The target was a nonstructural protein from Microvirus, possibly just one domain of it, with this sequence: MKVNIYSIRDELAELYGNLFLVNPKVAMRQFGLMQQEMEAADKKDRVIYLMGTFDAETGEIELVHPQAVFKLEREESND

The binder was a nanobody, numbered here sequentially along its chain, and it began as: QVQLVESGGGLVQAGASLRLSCAASGSTSSISVYMMGWYRQAPGKQRELVAAIKTSDGSANYADSVKGRFTISRDRAKNMVYLQMNSLKPEDTAVYYCNFVWSLGDFLYLSWGQGTQVTVSS

This is the structural model for those sequences.
């Protein structure tokens, strides 16, 4: 089974965080849940990037040029 | 959360042996390690798999270039992984990284060590 490797990048600090693995079929749902549960300060300037793939049967890793796929900070809205 | 420390690298002559070790630290008894592996990166090249081992059944996968010369093994109780490297060649020169795939709760994580240099002179 191949899964995707992701990292949350702090766009202000220009640093990638810990690598985590998500099945691509459920990735957007999982990202939505993370966004829902995170504190506002922890979401500011944070974007999830696709970093590569991992083959859970062989251990093979294929890295890609990092691609932004999900912005954790939501747009400010009026009350 | 899981920190990995490699050891055992160094400078050796072609034909020599080295044994790399990697230990997980970070003091969480609630993690489950799914897979452990060794990867290497030579200057100007992408990081490549050398060997990986599943914790469930001990099955191992090797890169073709190291089959018969390298052996991956693990100590499940200590969360350690080893790479026995025999008949070393100059083309084995690289930074070697250990890697753990582990779970905590509902998520899988991938941790890398900082790397250990292996240099094989002719």
């Amino acid at each position: 089974m191949k899964v995707n490797i992701y990292s949350i990048r702090d766009e202000l600090a220009e640093l990638y965080g810990n690598l985590f693995l998500v099945n691509p079929k459920v990735a957007m749902r999982q990202f939505g849940l993370m966004q829902q549960e995170m504190e506002a300060a922890d979401k500011k300037d944070r974007v999830i990037y696709l970093m590569g793939t991992f083959d859970a049967e062989t251990g093979e890793i294929e890295l890609v040029h990092p691609q932004a796929v999900f912005k954790l900070e939501r747009e400010e809205s009026n009350d | 959360q899981v920190q990995l420390v490699e050891s055992g690298g160094g400078l050796v002559q072609a034909g020599a042996s080295l044994r790399l070790s990697c230990a997980a630290s970070g003091s969480t008894s609630s993690i489950s390690v799914y897979m452990m592996g060794w990867y290497r990166q030579a200057p100007g090249k992408q990081r490549e798999l050398v060997a990986a081992i599943k914790t469930s059944d001990g099955s191992a996968n090797y890169a073709d270039s190291v089959k018969g010369r390298f052996t991956i093994s693990r100590d499940r109780a200590k969360n350690m992984v080893y790479l026995q490297m025999n008949s070393l060649k100059p083309e084995d020169t690289a930074v070697y990284y250990c890697n753990f795939v582990w779970s905590l709760g509902d998520f899988l994580y991938l941790s890398w060590g900082q790397g250990t240099q292996v240099t094989v002179s002719s």

Let me show you around the site. On one side, the target's Asn18 and Leu19 led into a strand carrying Phe20 and Leu21. On the other, the chain ran from Phe54 through a loop at Ala56, Glu57 and Thr58, then along a strand from Gly59 to Leu63. A helix contributed Gln30 and Met34.

Every structure and every effect on binding that you will hear about was computed, with nothing measured at the bench. Each mutant was made from the best design so far, which I'll call the reference, and compared with it. The first reference was the starting nanobody, which the model could not place on the target with confidence.

## Mutant 1: W102Y

We begin in CDR3, where W102Y exchanged one aromatic side chain for a smaller, more polar one. Without a reliable starting pose, we had no contacts to assign to Trp102.

Predicted affinity was much higher, and this mutant became the reference. The nanobody now had a defined pose, yet Tyr102 made no lasting contact with the target. The contacts therefore don't explain the gain, though an effect on the shape of the loop is possible.

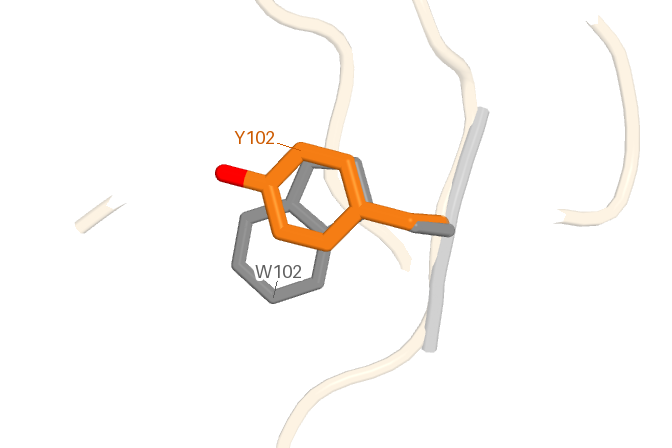
W102Y with no target residue near enough to draw; in these close-ups the old side chain is gray, the new one orange and any target residues blue. Dashes in these pictures mark polar contacts in a single prediction; some don't hold up in repeat predictions, and the text doesn't count them.

## Mutant 2: M36K

Next, M36K put a positive charge into CDR1, replacing a methionine that had no consistent partner on the target.

The calculation strongly disfavored it, and no dependable pose remained. No lost contact accounts for that. Perhaps Met36 supported the nanobody's own structure in a way that lysine could not.

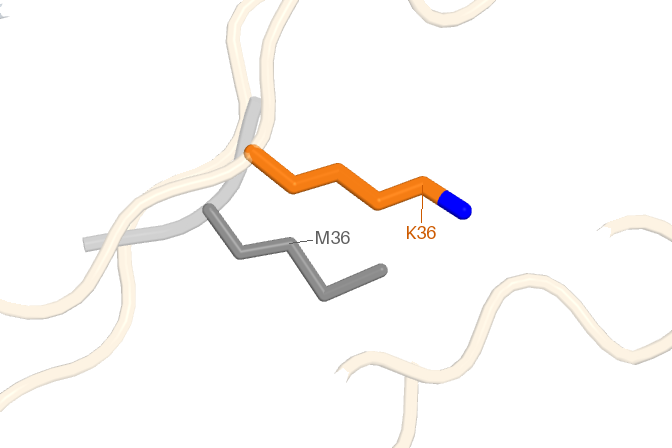
M36K, with no target residue within drawing distance.

## Mutant 3: Y109D

Back in CDR3, the binder's Tyr109 lay against the target's Phe20. Y109D replaced its ring with a short, acidic side chain.

The modelled interaction became much weaker, and the placement of the nanobody turned uncertain. Aspartate offers little surface to an aromatic neighbor and is costly to withdraw from water, which probably made it a poor partner for Phe20.

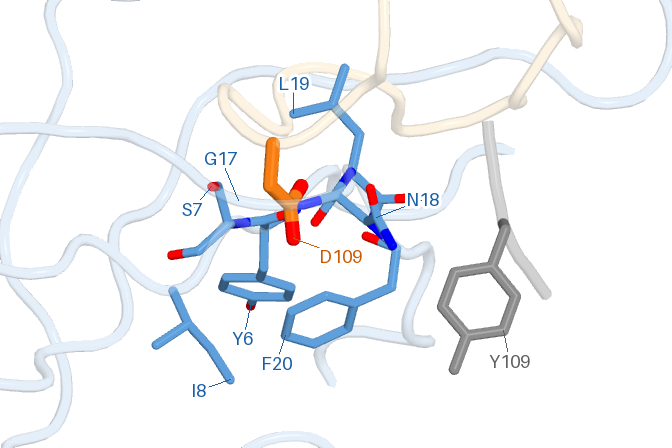
Y109D laid onto the reference pose, with target residues including Asn18, Leu19 and Phe20.

## Mutant 4: L108V

One position earlier, the binder's Leu108 both packed against the target's Leu21 and formed a main-chain hydrogen bond with it. L108V made the side chain shorter and branched at the beta carbon.

Predicted affinity fell sharply, and the model no longer settled on a pose. That was a large response to a conservative substitution. One reading is that this particular reference had too little grip elsewhere to tolerate trimming a contact.

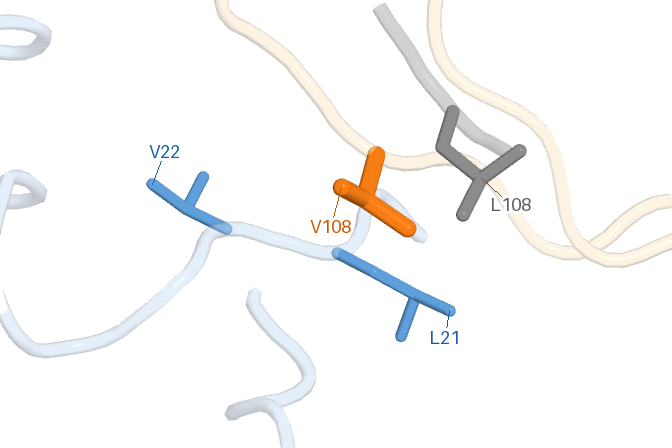
L108V beside the target's Leu21 and Val22.

## Mutant 5: N99W

At the base of CDR3, Asn99 only grazed the target's Ile61. N99W replaced that small amide with the largest aromatic side chain.

This mutant was strongly favored by the calculation and took over as the reference. Trp99 packed against the target's Phe54, Gly59 and Ile61. Elsewhere, the binder's Val101 gained contact with Leu21 and its Trp112 with Leu63, while its Lys54 lost some packing against Glu57. The indole probably filled a hydrophobic space that asparagine had left open, with the target's glycine allowing the ring to come close.

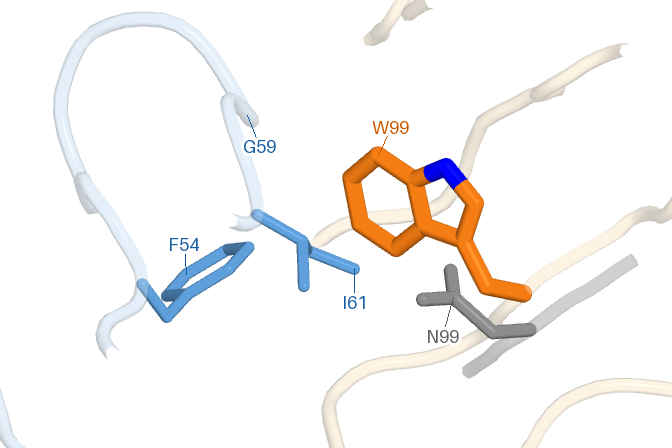
N99W among the target's Phe54, Gly59 and Ile61.

## Mutant 6: L108F

With Trp99 in place, the binder's Leu108 still had its packing and backbone hydrogen bond with the target's Leu21. L108F offered an aromatic ring there.

Predicted affinity was essentially unchanged, so the reference stayed. Phe108 kept both interactions, although the binder's Leu110 lost touch with Leu21. There was apparently room for a ring, but no net benefit from it.

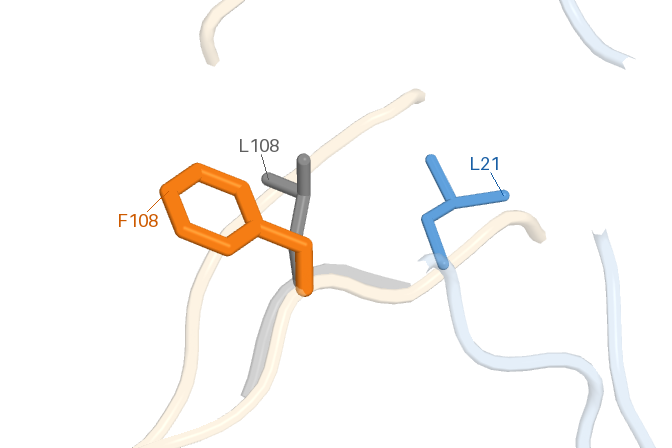
L108F next to the target's Leu21.

## Mutant 7: L110T

Now consider the binder's Leu110. Its backbone was hydrogen-bonded to the target's Leu19, and it packed against Leu19, Leu21 and Ile61. L110T made it smaller and gave it a hydroxyl group.

The result was a far weaker modelled interaction, with no trustworthy pose. Threonine could in principle make the same backbone bond, so I would suspect the side chain. Leucine bridged hydrophobic residues from both sides of the site, and threonine was probably too short and polar for that.

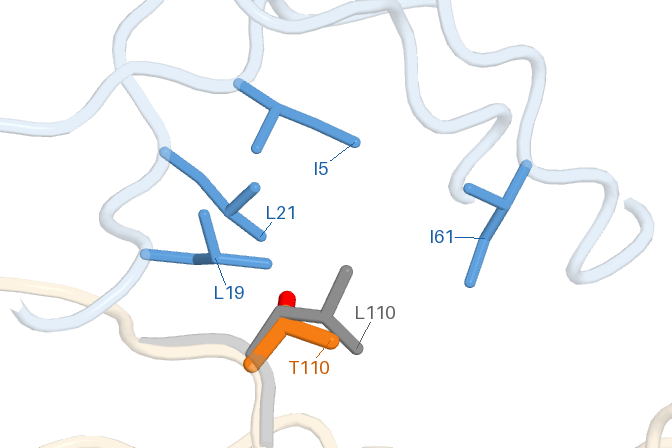
L110T placed on the reference pose, with the target's Ile5, Leu19, Leu21 and Ile61.

## Mutant 8: M36K/W99N/L108V

Here three binder substitutions came together as M36K/W99N/L108V. Met36 had no stable target contact, Trp99 lay against Phe54, Gly59 and Ile61, and Leu108 was paired with Leu21.

The combination was heavily disfavored by the calculation, and the complex lost its defined arrangement. Restoring Asn99 undid an earlier gain, and the other substitutions had each done badly alongside Asn99. We can't apportion the loss among them.

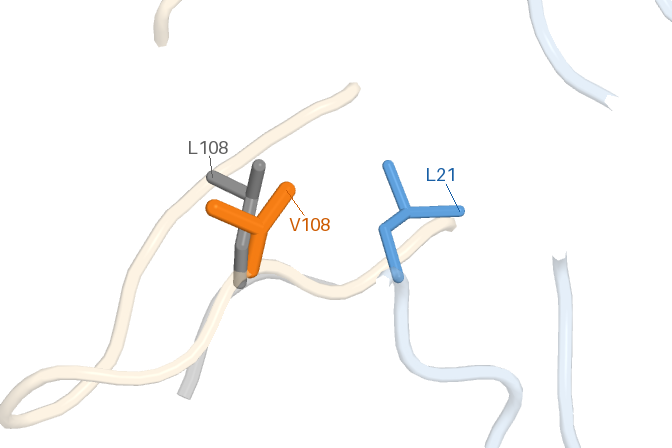
L108V from this mutant, overlaid on the reference pose near the target's Leu21.

## Mutant 9: V101T/F107S/Y109N

V101T/F107S/Y109N made three CDR3 side chains more polar. Val101 had been packing against the target's Leu21 and Phe54, Phe107 against Phe20 and Met34, and Tyr109 against Asn18 and Phe20.

Predicted affinity was lower, although a pose survived. Thr101, nearly the same shape as valine, kept its partners. Ser107 only brushed Phe20, and Asn109 made glancing contact with Leu19, Phe20 and Leu21. Losing the rings around the target's Phe20 seems the likeliest cause, but no substitution here was tested alone.

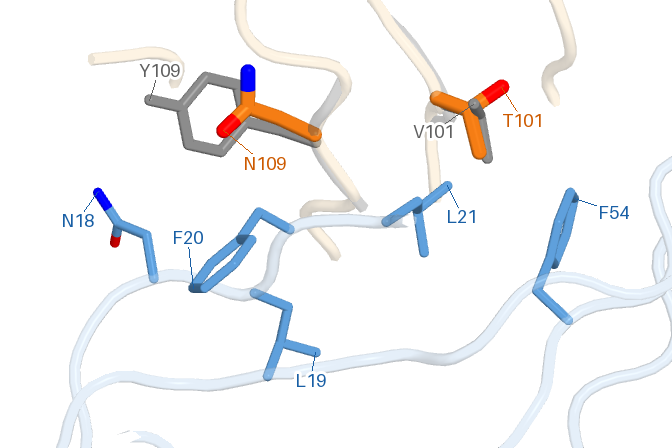
Y109N and V101T with the target's Asn18, Leu19, Phe20, Leu21 and Phe54.

## Mutant 10: K54T/L108V/L110V

In CDR2, the binder's Lys54 formed a salt bridge with the target's Glu57. In CDR3, Leu108 and Leu110 paired with the target's Leu21 and Leu19, with Leu110 also reaching Leu21 and Ile61. K54T/L108V/L110V shortened all three binder side chains.

The modelled interaction weakened greatly, and the model could not place the nanobody reliably. Threonine cannot form the salt bridge, and valine at 110 may have lacked reach, as threonine seemed to there. Either could have mattered, and this mutant didn't separate the effects of its substitutions.

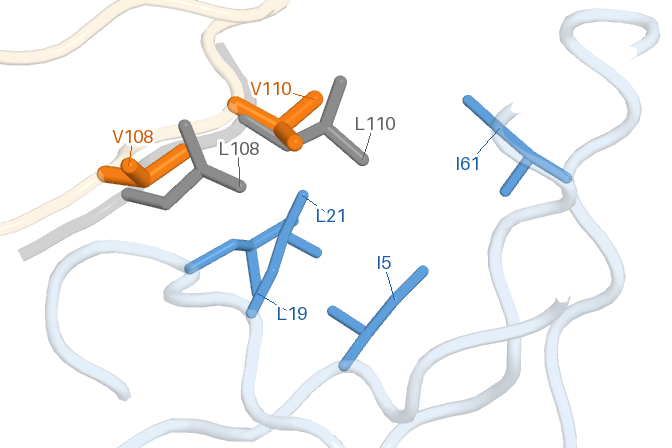
L108V and L110V superimposed on the reference pose, with the target's Ile5, Leu19, Leu21 and Ile61.

## Mutant 11: L108N

L108N brought a polar amide to the position where the binder's leucine packed against, and hydrogen-bonded to, the target's Leu21.

The calculation had no real preference, and the reference was retained. Asn108 preserved the backbone bond and the packing, while the binder's Leu110 lost its contact with Leu21. This suggested that, with Trp99 present, position 108 contributed largely through its main chain.

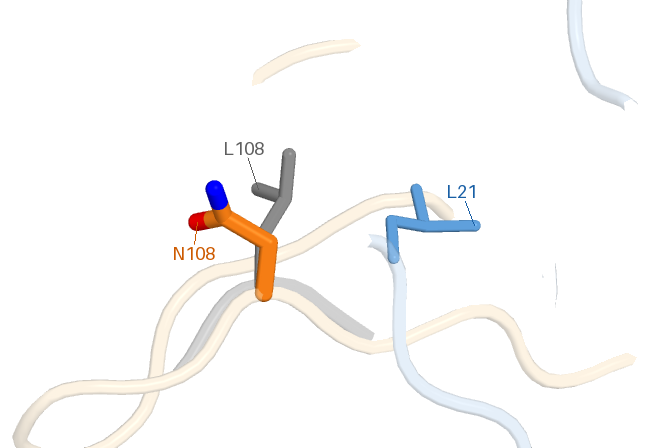
L108N alongside the target's Leu21.

## Mutant 12: L108E

L108E placed a full negative charge at that same contact between the binder's Leu108 and the target's Leu21.

Predicted affinity stayed about level, leaving the reference in place. Glu108 held the backbone bond but no longer packed against Leu21. The binder's Phe107 picked up the target's Gln30, and its Gln1 lost contact with Asn18. Presumably the carboxylate could remain in water while the main chain did the work.

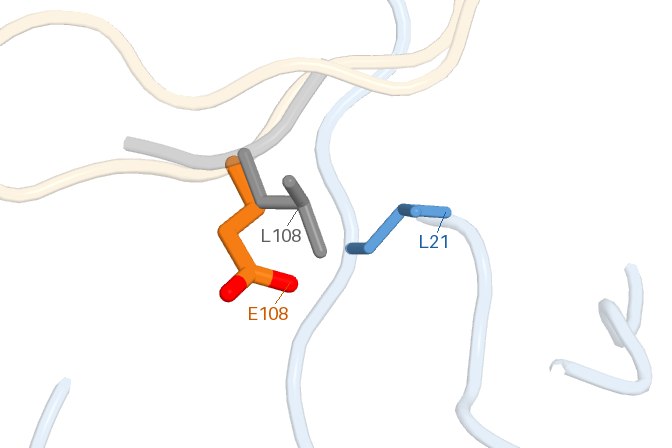
L108E and the target's Leu21.

## Mutant 13: W99N/V101S/Y109M

W99N/V101S/Y109M touched both sides of the site. The binder's Trp99 had covered the target's Phe54, Gly59 and Ile61, Val101 had met Leu21 and Phe54, and Tyr109 had rested on Asn18 and Phe20.

Predicted affinity dropped a long way, and no convincing pose emerged. Asparagine and serine together probably stripped much of the hydrophobic cover from the target's Phe54. Whether methionine alone could have stood in for Tyr109 remained open.

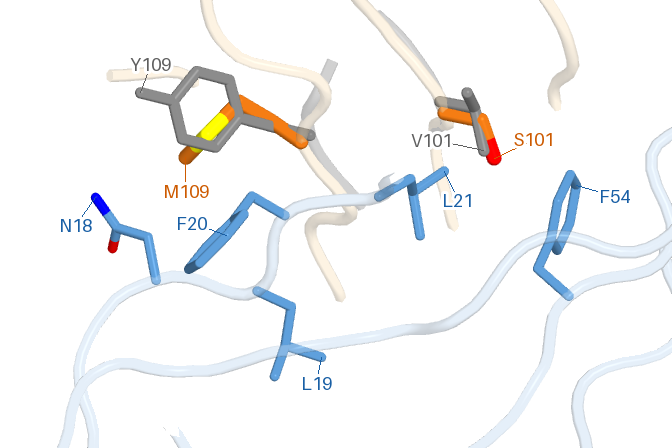
Y109M and V101S mapped onto the reference pose, with the target's Asn18, Leu19, Phe20, Leu21 and Phe54.

## Mutant 14: L108V

L108V now came up as a single substitution in the reference containing Trp99. As before, the outgoing leucine had packing and a backbone bond with the target's Leu21.

The modelled interaction grew stronger, and this became the new reference. Val108 made the same contacts as leucine, so they don't explain the gain. Valine's preference for extended backbone conformations may have helped the pairing with Leu21. Remember that the same substitution was strongly disfavored with Asn99. Trp99 may have secured the pose enough for a shorter side chain to become useful.

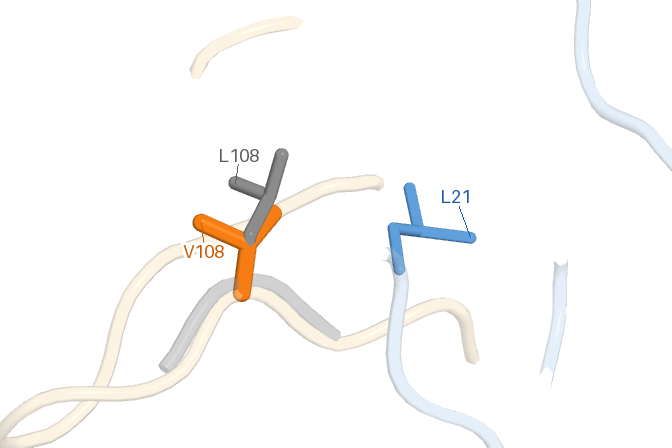
L108V at the target's Leu21.

## Mutant 15: T28L/S30T/F107M

T28L/S30T/F107M combined changes in CDR1 and CDR3. The binder's Thr28 and Ser30 had no persistent target contacts, while Phe107 leaned on the target's Met34.

The calculation favored this mutant, and all three substitutions were carried into the reference. Leu28 and Thr30 still had no regular partners, but Met107 reached both Phe20 and Met34. The binder's Arg47 gained packing against the target's Ile61, while its Leu110 lost that contact. Flexible methionine may have fitted well between strand and helix, though the gain belongs to the set as a whole.

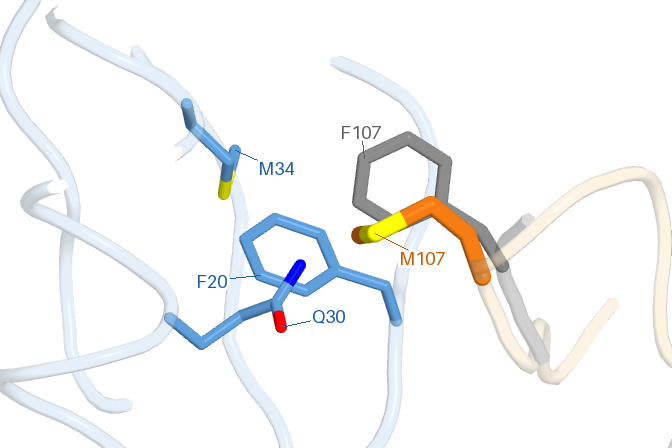
F107M with the target's Phe20, Gln30 and Met34.

## Mutant 16: A52G

In CDR2, the binder's Ala52 made only faint contact with the target's Thr58 and Gly59. A52G removed its methyl group.

Predicted affinity was far lower, and the pose became unreliable. Such light contacts hardly explain so large an effect. Glycine may have loosened the backbone or left a gap in the nanobody's own packing.

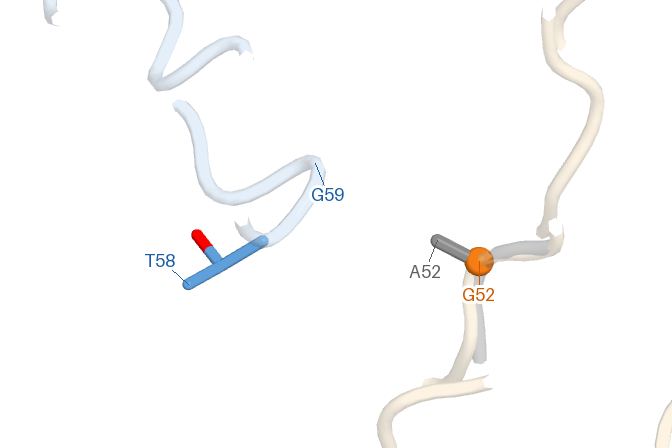
A52G set on the reference pose, beside the target's Thr58 and Gly59.

## The design and its lessons

The best design overall was mutant 15, which differed from the start by T28L/S30T/N99W/W102Y/F107M/L108V. It had a confidently modelled interface and much higher predicted affinity than the starting nanobody.

Here is its sequence: QVQLVESGGGLVQAGASLRLSCAASGSLSTISVYMMGWYRQAPGKQRELVAAIKTSDGSANYADSVKGRFTISRDRAKNMVYLQMNSLKPEDTAVYYCWFVYSLGDMVYLSWGQGTQVTVSS

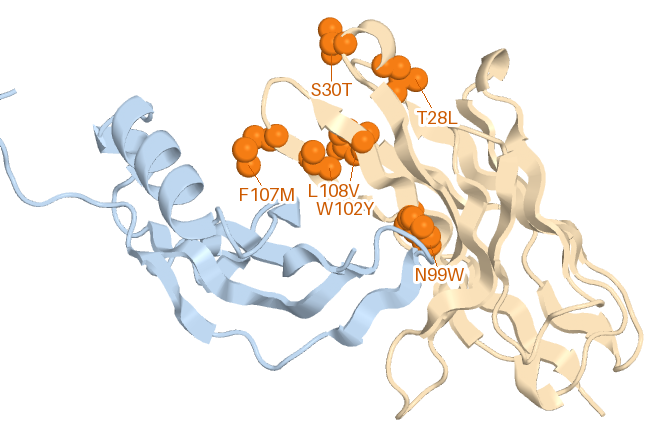
The whole final complex, with the target pale blue, the binder pale orange and the side chains that differ from the start as orange spheres.

So what did this target want? The predictions favored a CDR3 that paired its backbone with the target's Leu21 and Leu19, through binder positions 108 and 110, and covered the surrounding hydrophobic surface. That meant tryptophan at 99 against the target's Phe54 and Gly59, leucine at 110, and tyrosine at 109 against Phe20. Valine at 101 and methionine at 107 completed the cover, though neither was tested in isolation. Once Trp99 was present, position 108 accepted aromatic, polar and acidic side chains, with valine preferred.

Around that core, the modelled binder used Met35 against the target's Phe54 and Ala56, and Lys54 for a salt bridge with Glu57. Its Tyr39 and Asn61 hydrogen-bonded to the backbone of the target's Gly59 and Thr58, respectively, while its Arg47, Leu49 and Trp112 added framework packing.

The calculations argued against small polar side chains at binder positions 99, 109 and 110, and against lysine at 36 or glycine at 52. They also favored tyrosine over tryptophan at 102, so residues with little or no contact deserve care too. And as L108V showed, a substitution disfavored in one background can be worth trying again once the rest of the interface has changed.